A glutamate sits in the last turn of the target's final helix, offering an antibody both a negative charge and an exposed backbone. The target is a protein sequence from Pseudomonadota, annotated as "RNA signal recognition particle 4.5S RNA", and may be just one domain. Every structure here is a model, and every binding outcome is a prediction drawn from the modeled interface rather than a measurement.

The target: MQYVDGFLAAVPTDKKQEYIEHASMAAEVFRDYGAIRLVENWGDDVPDGEVTSMPMAVQCKPGETVVMSWIIWPSKEARDAGIEAR

The starting antibody Fv: VH: QVQLVQSGAEVRKPGASVTVSCKTSGYTFTDYNIVWVRQAPGQGLEWMGVIVRRNGTTYFAQKFKGRVTLTRDTSTSTVFMELSSLRSDDTAIYYCARFDNRDRGGKRSNIFDFWGQGTLVTVSS VL: DIVMTQSPLSLPVTPGEAASISCRSSQSLGFPPFPQSLDWYLQKPGQSPQLLIYLVSNRYTGVPHRFSGSGSGTEFTLKISRVEAEDVGVYYCMQGFAYYTFGQGTKVEIK

Predicted starting complex, target first:
Amino acid sequence: MQYVDGFLAAVPTDKKQEYIEHASMAAEVFRDYGAIRLVENWGDDVPDGEVTSMPMAVQCKPGETVVMSWIIWPSKEARDAGIEAR
Amino acid sequence: QVQLVQSGAEVRKPGASVTVSCKTSGYTFTDYNIVWVRQAPGQGLEWMGVIVRRNGTTYFAQKFKGRVTLTRDTSTSTVFMELSSLRSDDTAIYYCARFDNRDRGGKRSNIFDFWGQGTLVTVSS
Amino acid sequence: DIVMTQSPLSLPVTPGEAASISCRSSQSLGFPPFPQSLDWYLQKPGQSPQLLIYLVSNRYTGVPHRFSGSGSGTEFTLKISRVEAEDVGVYYCMQGFAYYTFGQGTKVEIK
Repeated sequence: MQYVDGFLAAVPTDKKQEYIEHASMAAEVFRDYGAIRLVENWGDDVPDGEVTSMPMAVQCKPGETVVMSWIIWPSKEARDAGIEAR
Repeated sequence: QVQLVQSGAEVRKPGASVTVSCKTSGYTFTDYNIVWVRQAPGQGLEWMGVIVRRNGTTYFAQKFKGRVTLTRDTSTSTVFMELSSLRSDDTAIYYCARFDNRDRGGKRSNIFDFWGQGTLVTVSS
Repeated sequence: DIVMTQSPLSLPVTPGEAASISCRSSQSLGFPPFPQSLDWYLQKPGQSPQLLIYLVSNRYTGVPHRFSGSGSGTEFTLKISRVEAEDVGVYYCMQGFAYYTFGQGTKVEIK
């Protein structure tokens, strides 16, 4: 069964291209450590929420964009070895 | 006290192989990874690879893939680095180091906190 | 590969003076929530490297407070507030975001 690591972040909106370059390198590195792929989702139309939300969870400020990402691993064992090596 | 003690200096001809050992003490061997870093004479540091604590899985810098093998003997707390198809530009001091990548203050760190004394490998014709 | 570029490569100092070493990465080493894996090592003459600073600004155990690190993105600095004789050696920055790459080193010596 595949295993997933999930991430949530607030990234300065005017640094989107820099983030894309950083994430592309991260994807290459994670694949070399045994991951299947890295998926990046740049926030668009993200609900503000009342009790909680993605923006609240990362303390997203004006001028920042919520990014949701995940790493797909072939198994938990492969993920644990890759994460421990990195 | 944490210690990493490496085997002695080696001299080899081009095309040969060499094995350097790294014996650890003062901590639980399987709780930490071991990395290998080399330093050519008068040059800087170059990371070579890592052997993972959990299962002995290995990862290498692209430059060394196919020529480096890392193995371990958990019963003696020892890691072995073999470099094959030696060239004159492989002349260097080879270090093993303990790799600590656990959380520190809620942030994951990747540090080489204890180093072996280094092993000079000389490759000459 | 991420290239780490240090300046200066040679730094003669008088004991008691401040010293500053720069390290630049060829691309950003981190964005929130990911910490920036930028470390500093010192290799004293004839010795193995020793860790000084990890994650940009955290002093490793036993490292004197005269050492401090700062920076973000692609620009990082190690400062020594008052250089002492035992601080001579070669200082290396290292990135740990994409494998591990060391800078070419900065040799600090007494003039």

Numbering is sequential along each chain. H: and L: mark the antibody's heavy and light chains, and unprefixed residues belong to the target.

That glutamate is E84. The heavy-chain loops gather around it and the chain end at R86, while the light chain lies along a helix spanning E18 to Y33. This design is our initial running best.

The first trial is H:R108L in CDR-H3, where the arginine rests against I83 and hydrogen bonds to its backbone. The predicted outcome, compared with the running best, is a loss. Leucine makes no lasting contact, probably because it has neither the reach nor a donor for the carbonyls at a helix end.

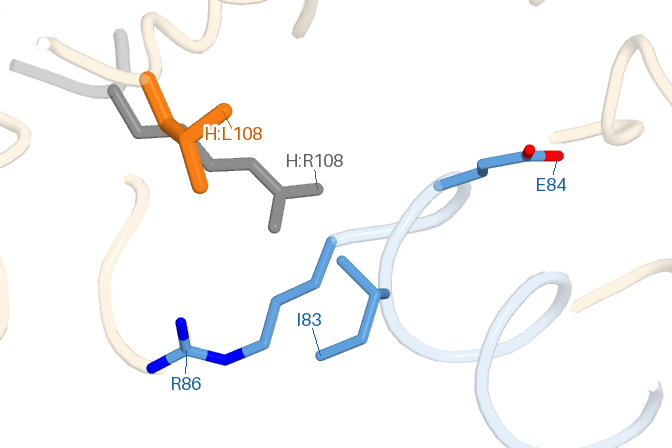
H:R108L near I83, E84 and R86, with the old side chain in gray, the new one in orange and target residues in blue. These views use one predicted model apiece and draw its polar contacts as dashes; only those that persist from model to model count as bonds in the text.

Trial 2 pairs H:R108L with H:F99K, replacing a CDR-H3 ring that lies against A85 and R86. With both introduced, the modeled complex is about as tight as before. H:K99 hydrogen bonds to the backbone of E84, A85 and R86. Since H:R108L alone hurts, the lysine appears to compensate, though the pair is not kept.

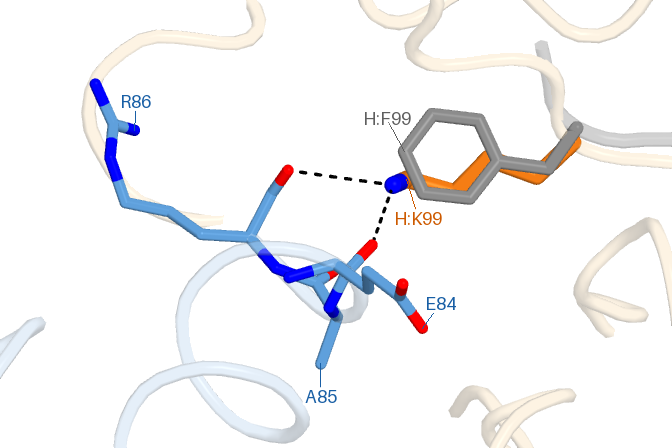
H:F99K beside E84, A85 and R86.

Trial 3 combines L:L29E, L:F31L and L:P33A in CDR-L1 with L:A98S in CDR-L3. The old leucine grazes H22, the proline grazes A9, the alanine meets M25, and the phenylalanine spreads across V11, K15, E18, Y19 and H22. The set seems to diminish predicted affinity. L:L31 loses V11 while L:A33 picks up Y19, modest shifts that single out no culprit.

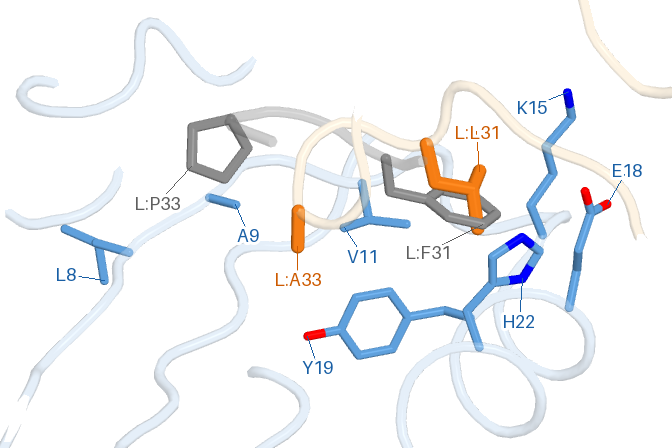
L:F31L and L:P33A among A9, V11, K15, E18, Y19 and H22.

Next come H:N101D, H:R108S, L:F31P and L:F97V. H:N101 and H:R108 bond to the backbone around E84, L:F31 covers Y19 and H22, and L:F97 lies over H22, M25 and A26. The computed result is a large loss, with no reliable placement of the antibody. Putting an acid near E84 while removing a cation and two rings could all contribute.

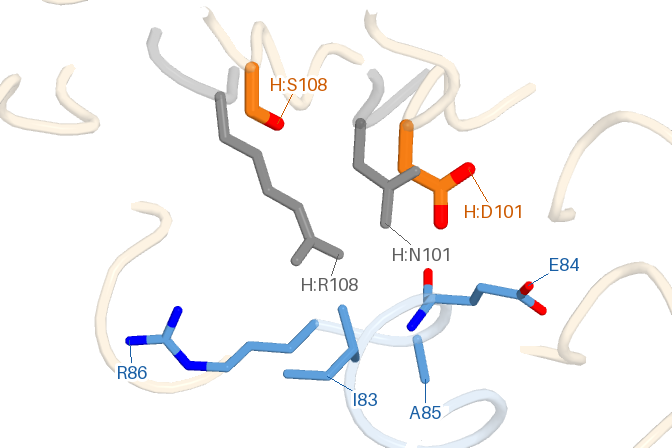
H:N101D and H:R108S laid onto the earlier pose, near I83, E84, A85 and R86.

Trial 5 joins H:R108S and L:F97V to H:N33R and L:Y99E. H:N33, in CDR-H1, bonds to the E84 backbone, and L:Y99, in CDR-L3, covers V29, D32 and Y33 while hydrogen bonding to D32. The predicted complex is far weaker, and its geometry is uncertain. A glutamate facing D32 may be repelled, but it is only one suspect.

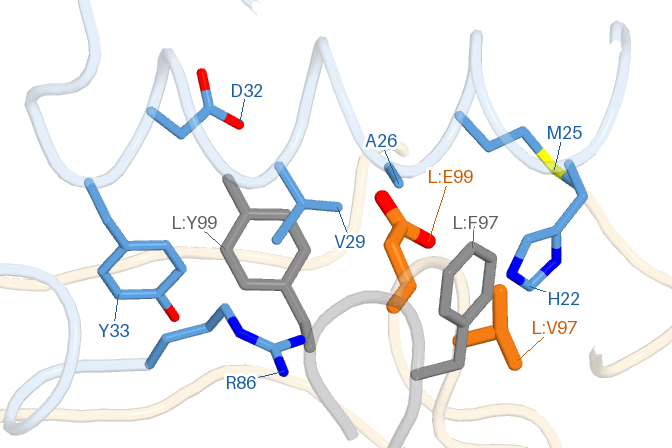
L:F97V and L:Y99E with H22, M25, A26, V29, D32, Y33 and R86.

L:F31Y adds a hydroxyl to the ring stretching from V11 to H22. It seems to leave predicted affinity intact. The tyrosine shifts to Y19, A23 and A26 and hydrogen bonds to E40, apparently trading one set of contacts for an equivalent one. The phenylalanine stays.

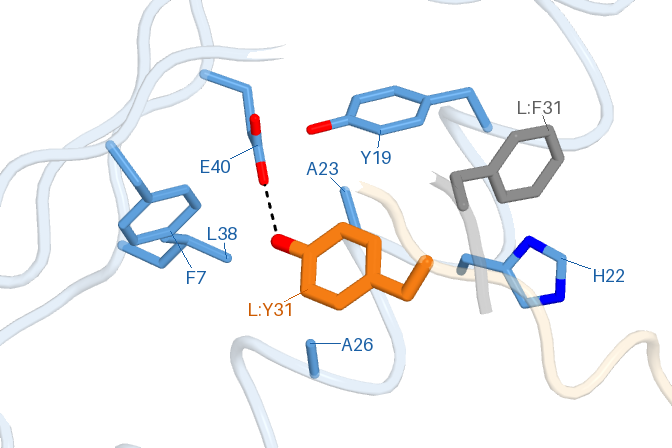
L:F31Y with Y19, H22, A23, A26 and E40.

Trial 7 makes H:F99R, H:R108F, L:P32D and L:Y99F. The old residues respectively cover A85 and R86, bond to I83, brush A9 and A10, and bond to D32. Against the running best, the prediction is a loss. H:R99 bonds to the backbone from E84 to R86, as lysine does, but H:F108 and L:D32 make no stable contact and L:F99 gives up the D32 bond. Those losses plausibly outweigh the new bonds.

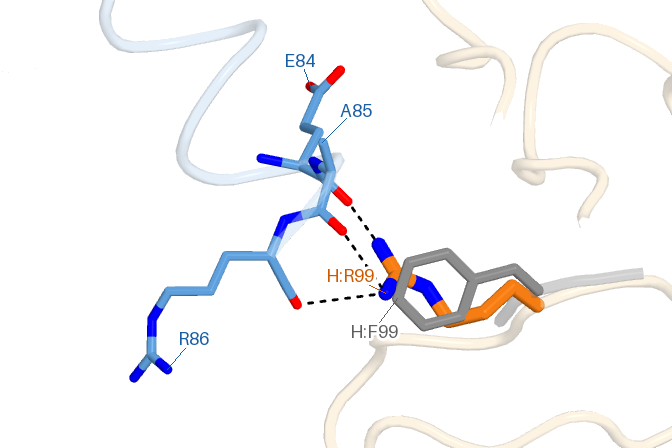
H:F99R next to E84, A85 and R86.

Trial 8 is L:P33Y, at the CDR-L1 proline that only skims A9. With it, the modeled complex is tighter. The tyrosine reaches strand residues F7, L8, A9 and S69 as well as Y19, and hydrogen bonds to Y19 and S69. It likely fills space between sheet and helix that proline leaves empty. This becomes the running best.

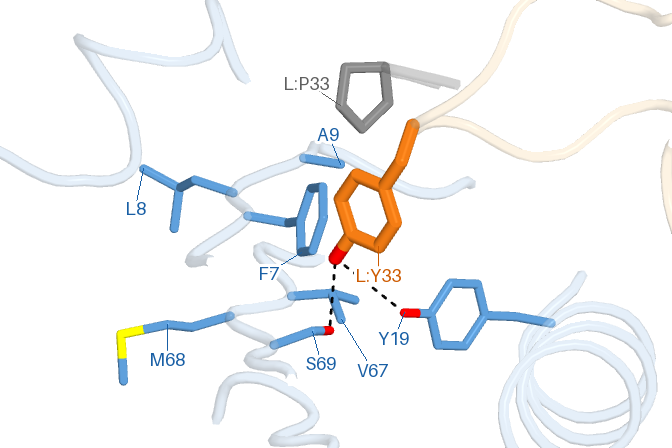
L:P33Y among F7, L8, A9, Y19 and S69.

H:N110S shortens a CDR-H3 residue in glancing contact with R86. Predicted affinity seems unchanged. Serine is just as peripheral, so there is probably little to gain or lose, and the asparagine stays.

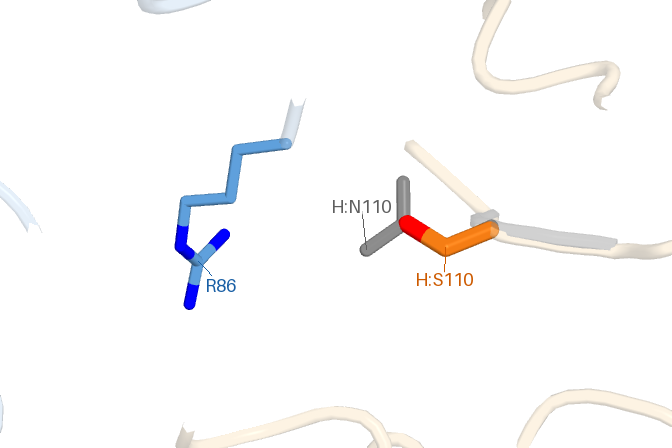
H:N110S near R86.

Trial 10 combines H:R53K, at a CDR-H2 arginine salt-bridged to E84, with L:A98I, at the alanine against M25. The computed outcome is a loss. H:K53 still touches E84 but forms no bridge. L:I98 extends to V29 while its neighbor L:F97 loses M25, which may indicate crowding.

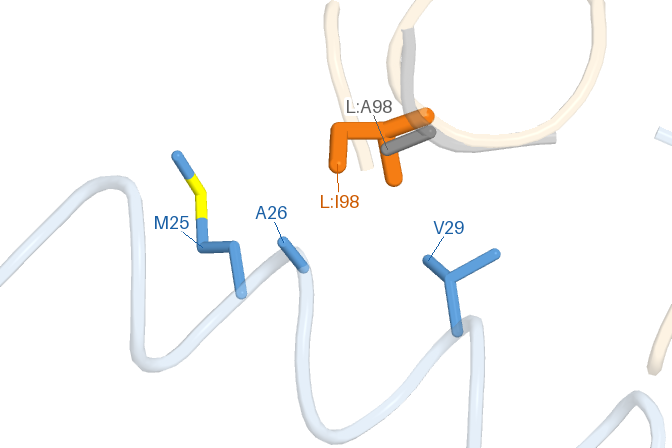
L:A98I beside M25, A26 and V29.

L:Y99W and L:Y100F alter adjacent CDR-L3 tyrosines, the first bonded to D32 and the second, in the running best, only brushing Y33, A85 and R86. The predicted complex is much weaker, with no trustworthy pose. Lost hydroxyls or the bulk of tryptophan could be responsible.

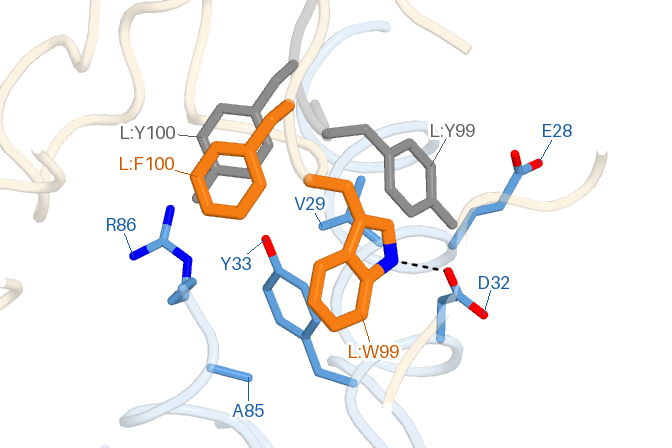
L:Y99W and L:Y100F with V29, D32, Y33, A85 and R86.

Trial 12 makes H:R53K alone, at the arginine paired with E84. It seems to leave predicted affinity intact and is not kept. Lysine again touches E84 without a salt bridge, so that bridge looks dispensable. The loss in trial 10 therefore points to L:A98I in that setting, or to the combination.

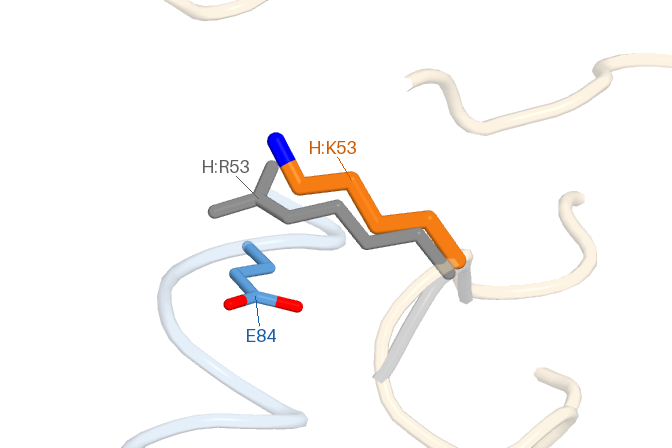
H:R53K facing E84.

L:S28L replaces a CDR-L1 serine whose backbone hydrogen bonds to H22. The predicted outcome is a wash. Leucine meets E18, the H22 bond disappears, and the loop's aromatic residues exchange some contacts for others. The changes seem to cancel, and serine stays.

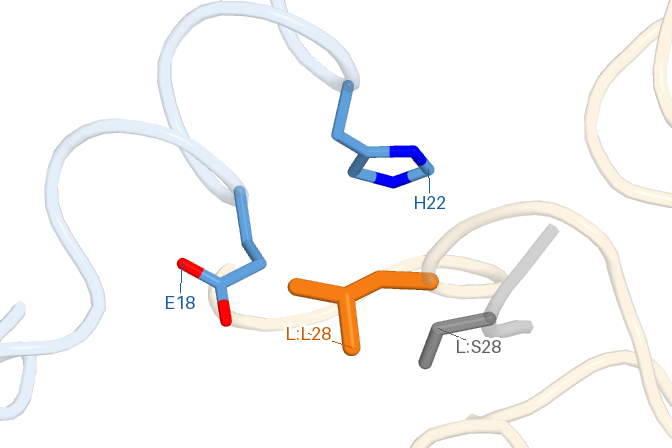
L:S28L near E18 and H22.

Trial 14 combines H:R53K with H:R54Q. Both arginines form salt bridges to E84, and H:R54 also touches D80. With the pair introduced, the modeled complex is far tighter. H:K53 now bridges to E84, while H:Q54 hydrogen bonds to it and lies against D80 and A81. H:N33 also switches from the E84 backbone to its side chain.

Since H:R53K alone is neutral, the glutamine is the likely driver, perhaps with the lysine's help. One cation plus neutral donors may fit around a carboxylate better than two competing arginines. Both mutations enter the running best.

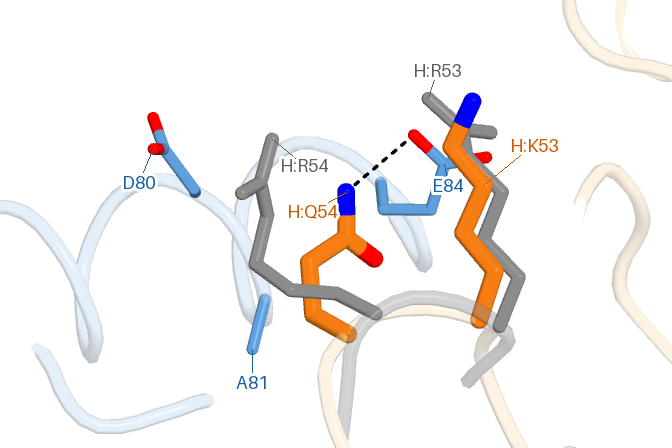
H:R54Q and H:R53K with D80, A81 and E84.

Trial 15 makes H:V52A, H:Q54H, H:R108L and L:Y100S. The valine covers A81, E84 and A85, the glutamine bonds to E84, and the arginine and tyrosine bond to the backbone between I83 and R86. The set seems to diminish predicted affinity sharply. H:A52 hardly reaches the helix, H:H54 keeps only A81, H:L108 and L:S100 lose contact, and the H:K53 bridge goes. The hold on this helix probably fails in several places at once.

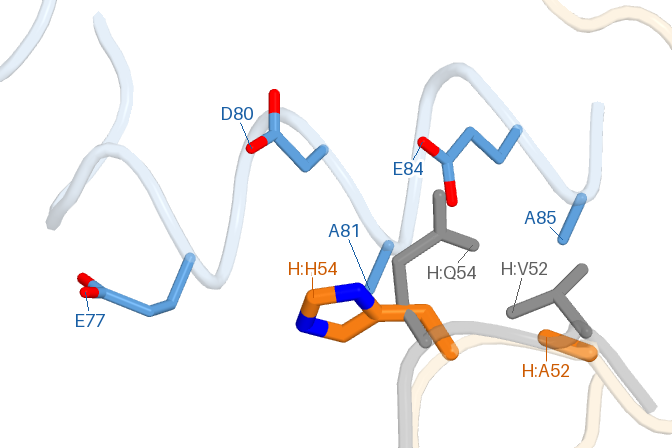
H:Q54H and H:V52A with D80, A81, E84 and A85.

H:R108Y replaces the arginine that now bonds to the backbone of I83, E84 and R86. The computed outcome is a large loss. Tyrosine finds no stable contact, and the bonds from H:N101 to E84 and from L:F97 to R86 also vanish. As with leucine, a neutral side chain seems a poor substitute for a flexible cation at this helix end.

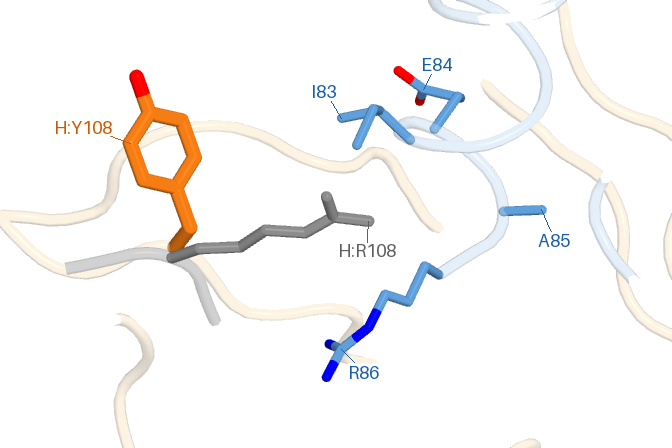
H:R108Y near I83, E84, A85 and R86.

Trial 17 combines that same H:R108Y with L:F34W, enlarging a CDR-L1 ring that touches F30 and R86. The predicted complex is far weaker than the running best. Tryptophan keeps F30 and swaps R86 for F7, while H:Y108 again sits idle. The missing arginine could explain the result, so it says little about tryptophan.

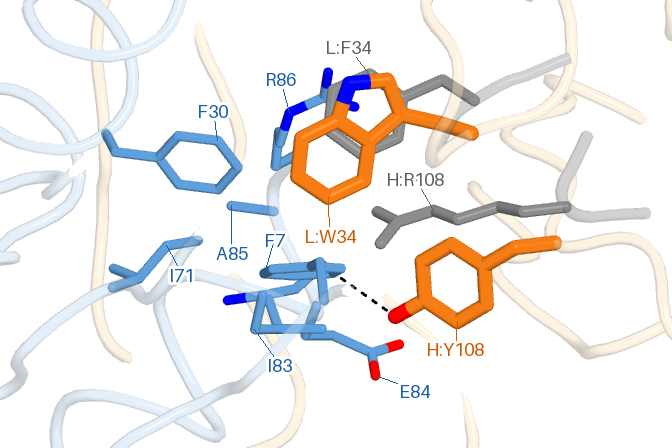
L:F34W and H:R108Y with F7, F30, I83, E84, A85 and R86.

Trial 18 makes H:F99K, H:N110S, L:G30L and L:A98I. Beforehand, H:F99 rests on A85, H:N110 bonds to the R86 backbone, L:G30 grazes H22 and L:A98 meets M25. The set seems to enhance predicted affinity. H:K99 bonds to the backbone of E84, A85 and R86, this time with H:R108 still present, and L:I98 spans M25, A26 and V29. H:S110 and L:L30 make only slight contact, and L:Y33 loses S69. Trial 2 makes the lysine a plausible contributor, but no mutation is isolated here. All four are kept.

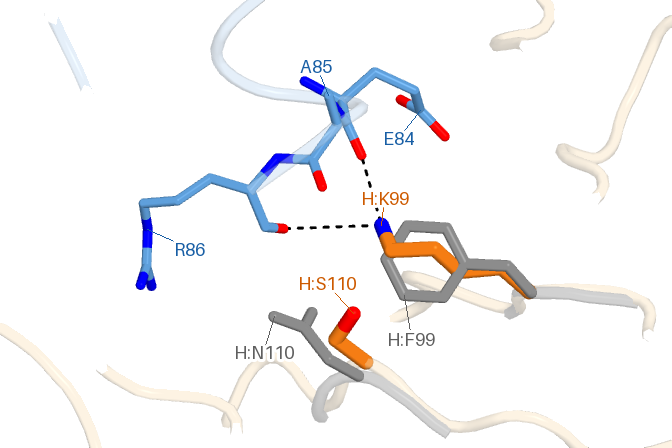
H:F99K and H:N110S beside E84, A85 and R86.

This is the best design overall, with a confidently modeled interface and far better predicted binding than the start. It carries H:R53K, H:R54Q, H:F99K, H:N110S, L:G30L, L:P33Y and L:A98I.

Its sequence: VH: QVQLVQSGAEVRKPGASVTVSCKTSGYTFTDYNIVWVRQAPGQGLEWMGVIVKQNGTTYFAQKFKGRVTLTRDTSTSTVFMELSSLRSDDTAIYYCARKDNRDRGGKRSSIFDFWGQGTLVTVSS VL: DIVMTQSPLSLPVTPGEAASISCRSSQSLLFPYFPQSLDWYLQKPGQSPQLLIYLVSNRYTGVPHRFSGSGSGTEFTLKISRVEAEDVGVYYCMQGFIYYTFGQGTKVEIK

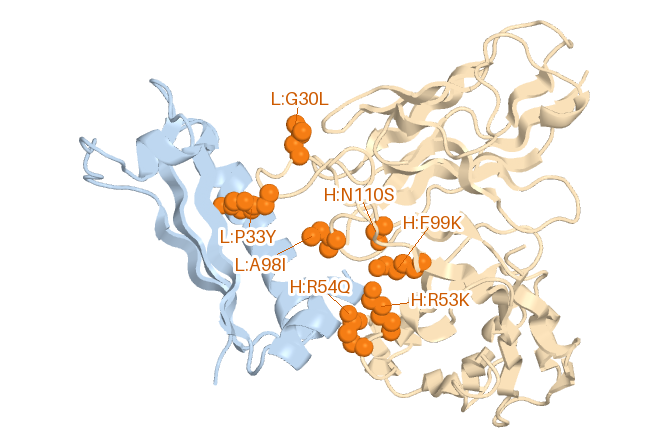
The whole final complex, with the target in pale blue, the antibody in pale orange and the side chains that differ from the start as orange spheres.

So what does this target want? At E84, the predictions favor one cation, H:K53, supported by neutral hydrogen bonders at H:Q54, H:N33 and H:N101. For the exposed backbone from I83 to R86, they favor long, positive donors: arginine at H:108 and, with less direct evidence, lysine at H:99.

On the light-chain side, they favor a tyrosine at L:33 reaching between the sheet and Y19, with phenylalanine or tyrosine at L:31. The best design also keeps L:F97 against H22 and L:Y99 bonded to D32, while the value of isoleucine at L:98 appears to depend on its surroundings. L:28 and H:110 tolerate the swaps tried.

The clearest thing to avoid is a neutral replacement for H:R108, which never appears in a design with improved predicted binding. Acids facing E84 or D32, a smaller residue at L:97 and changes to L:Y99 also fare poorly in the predictions, though they are seen only alongside other mutations.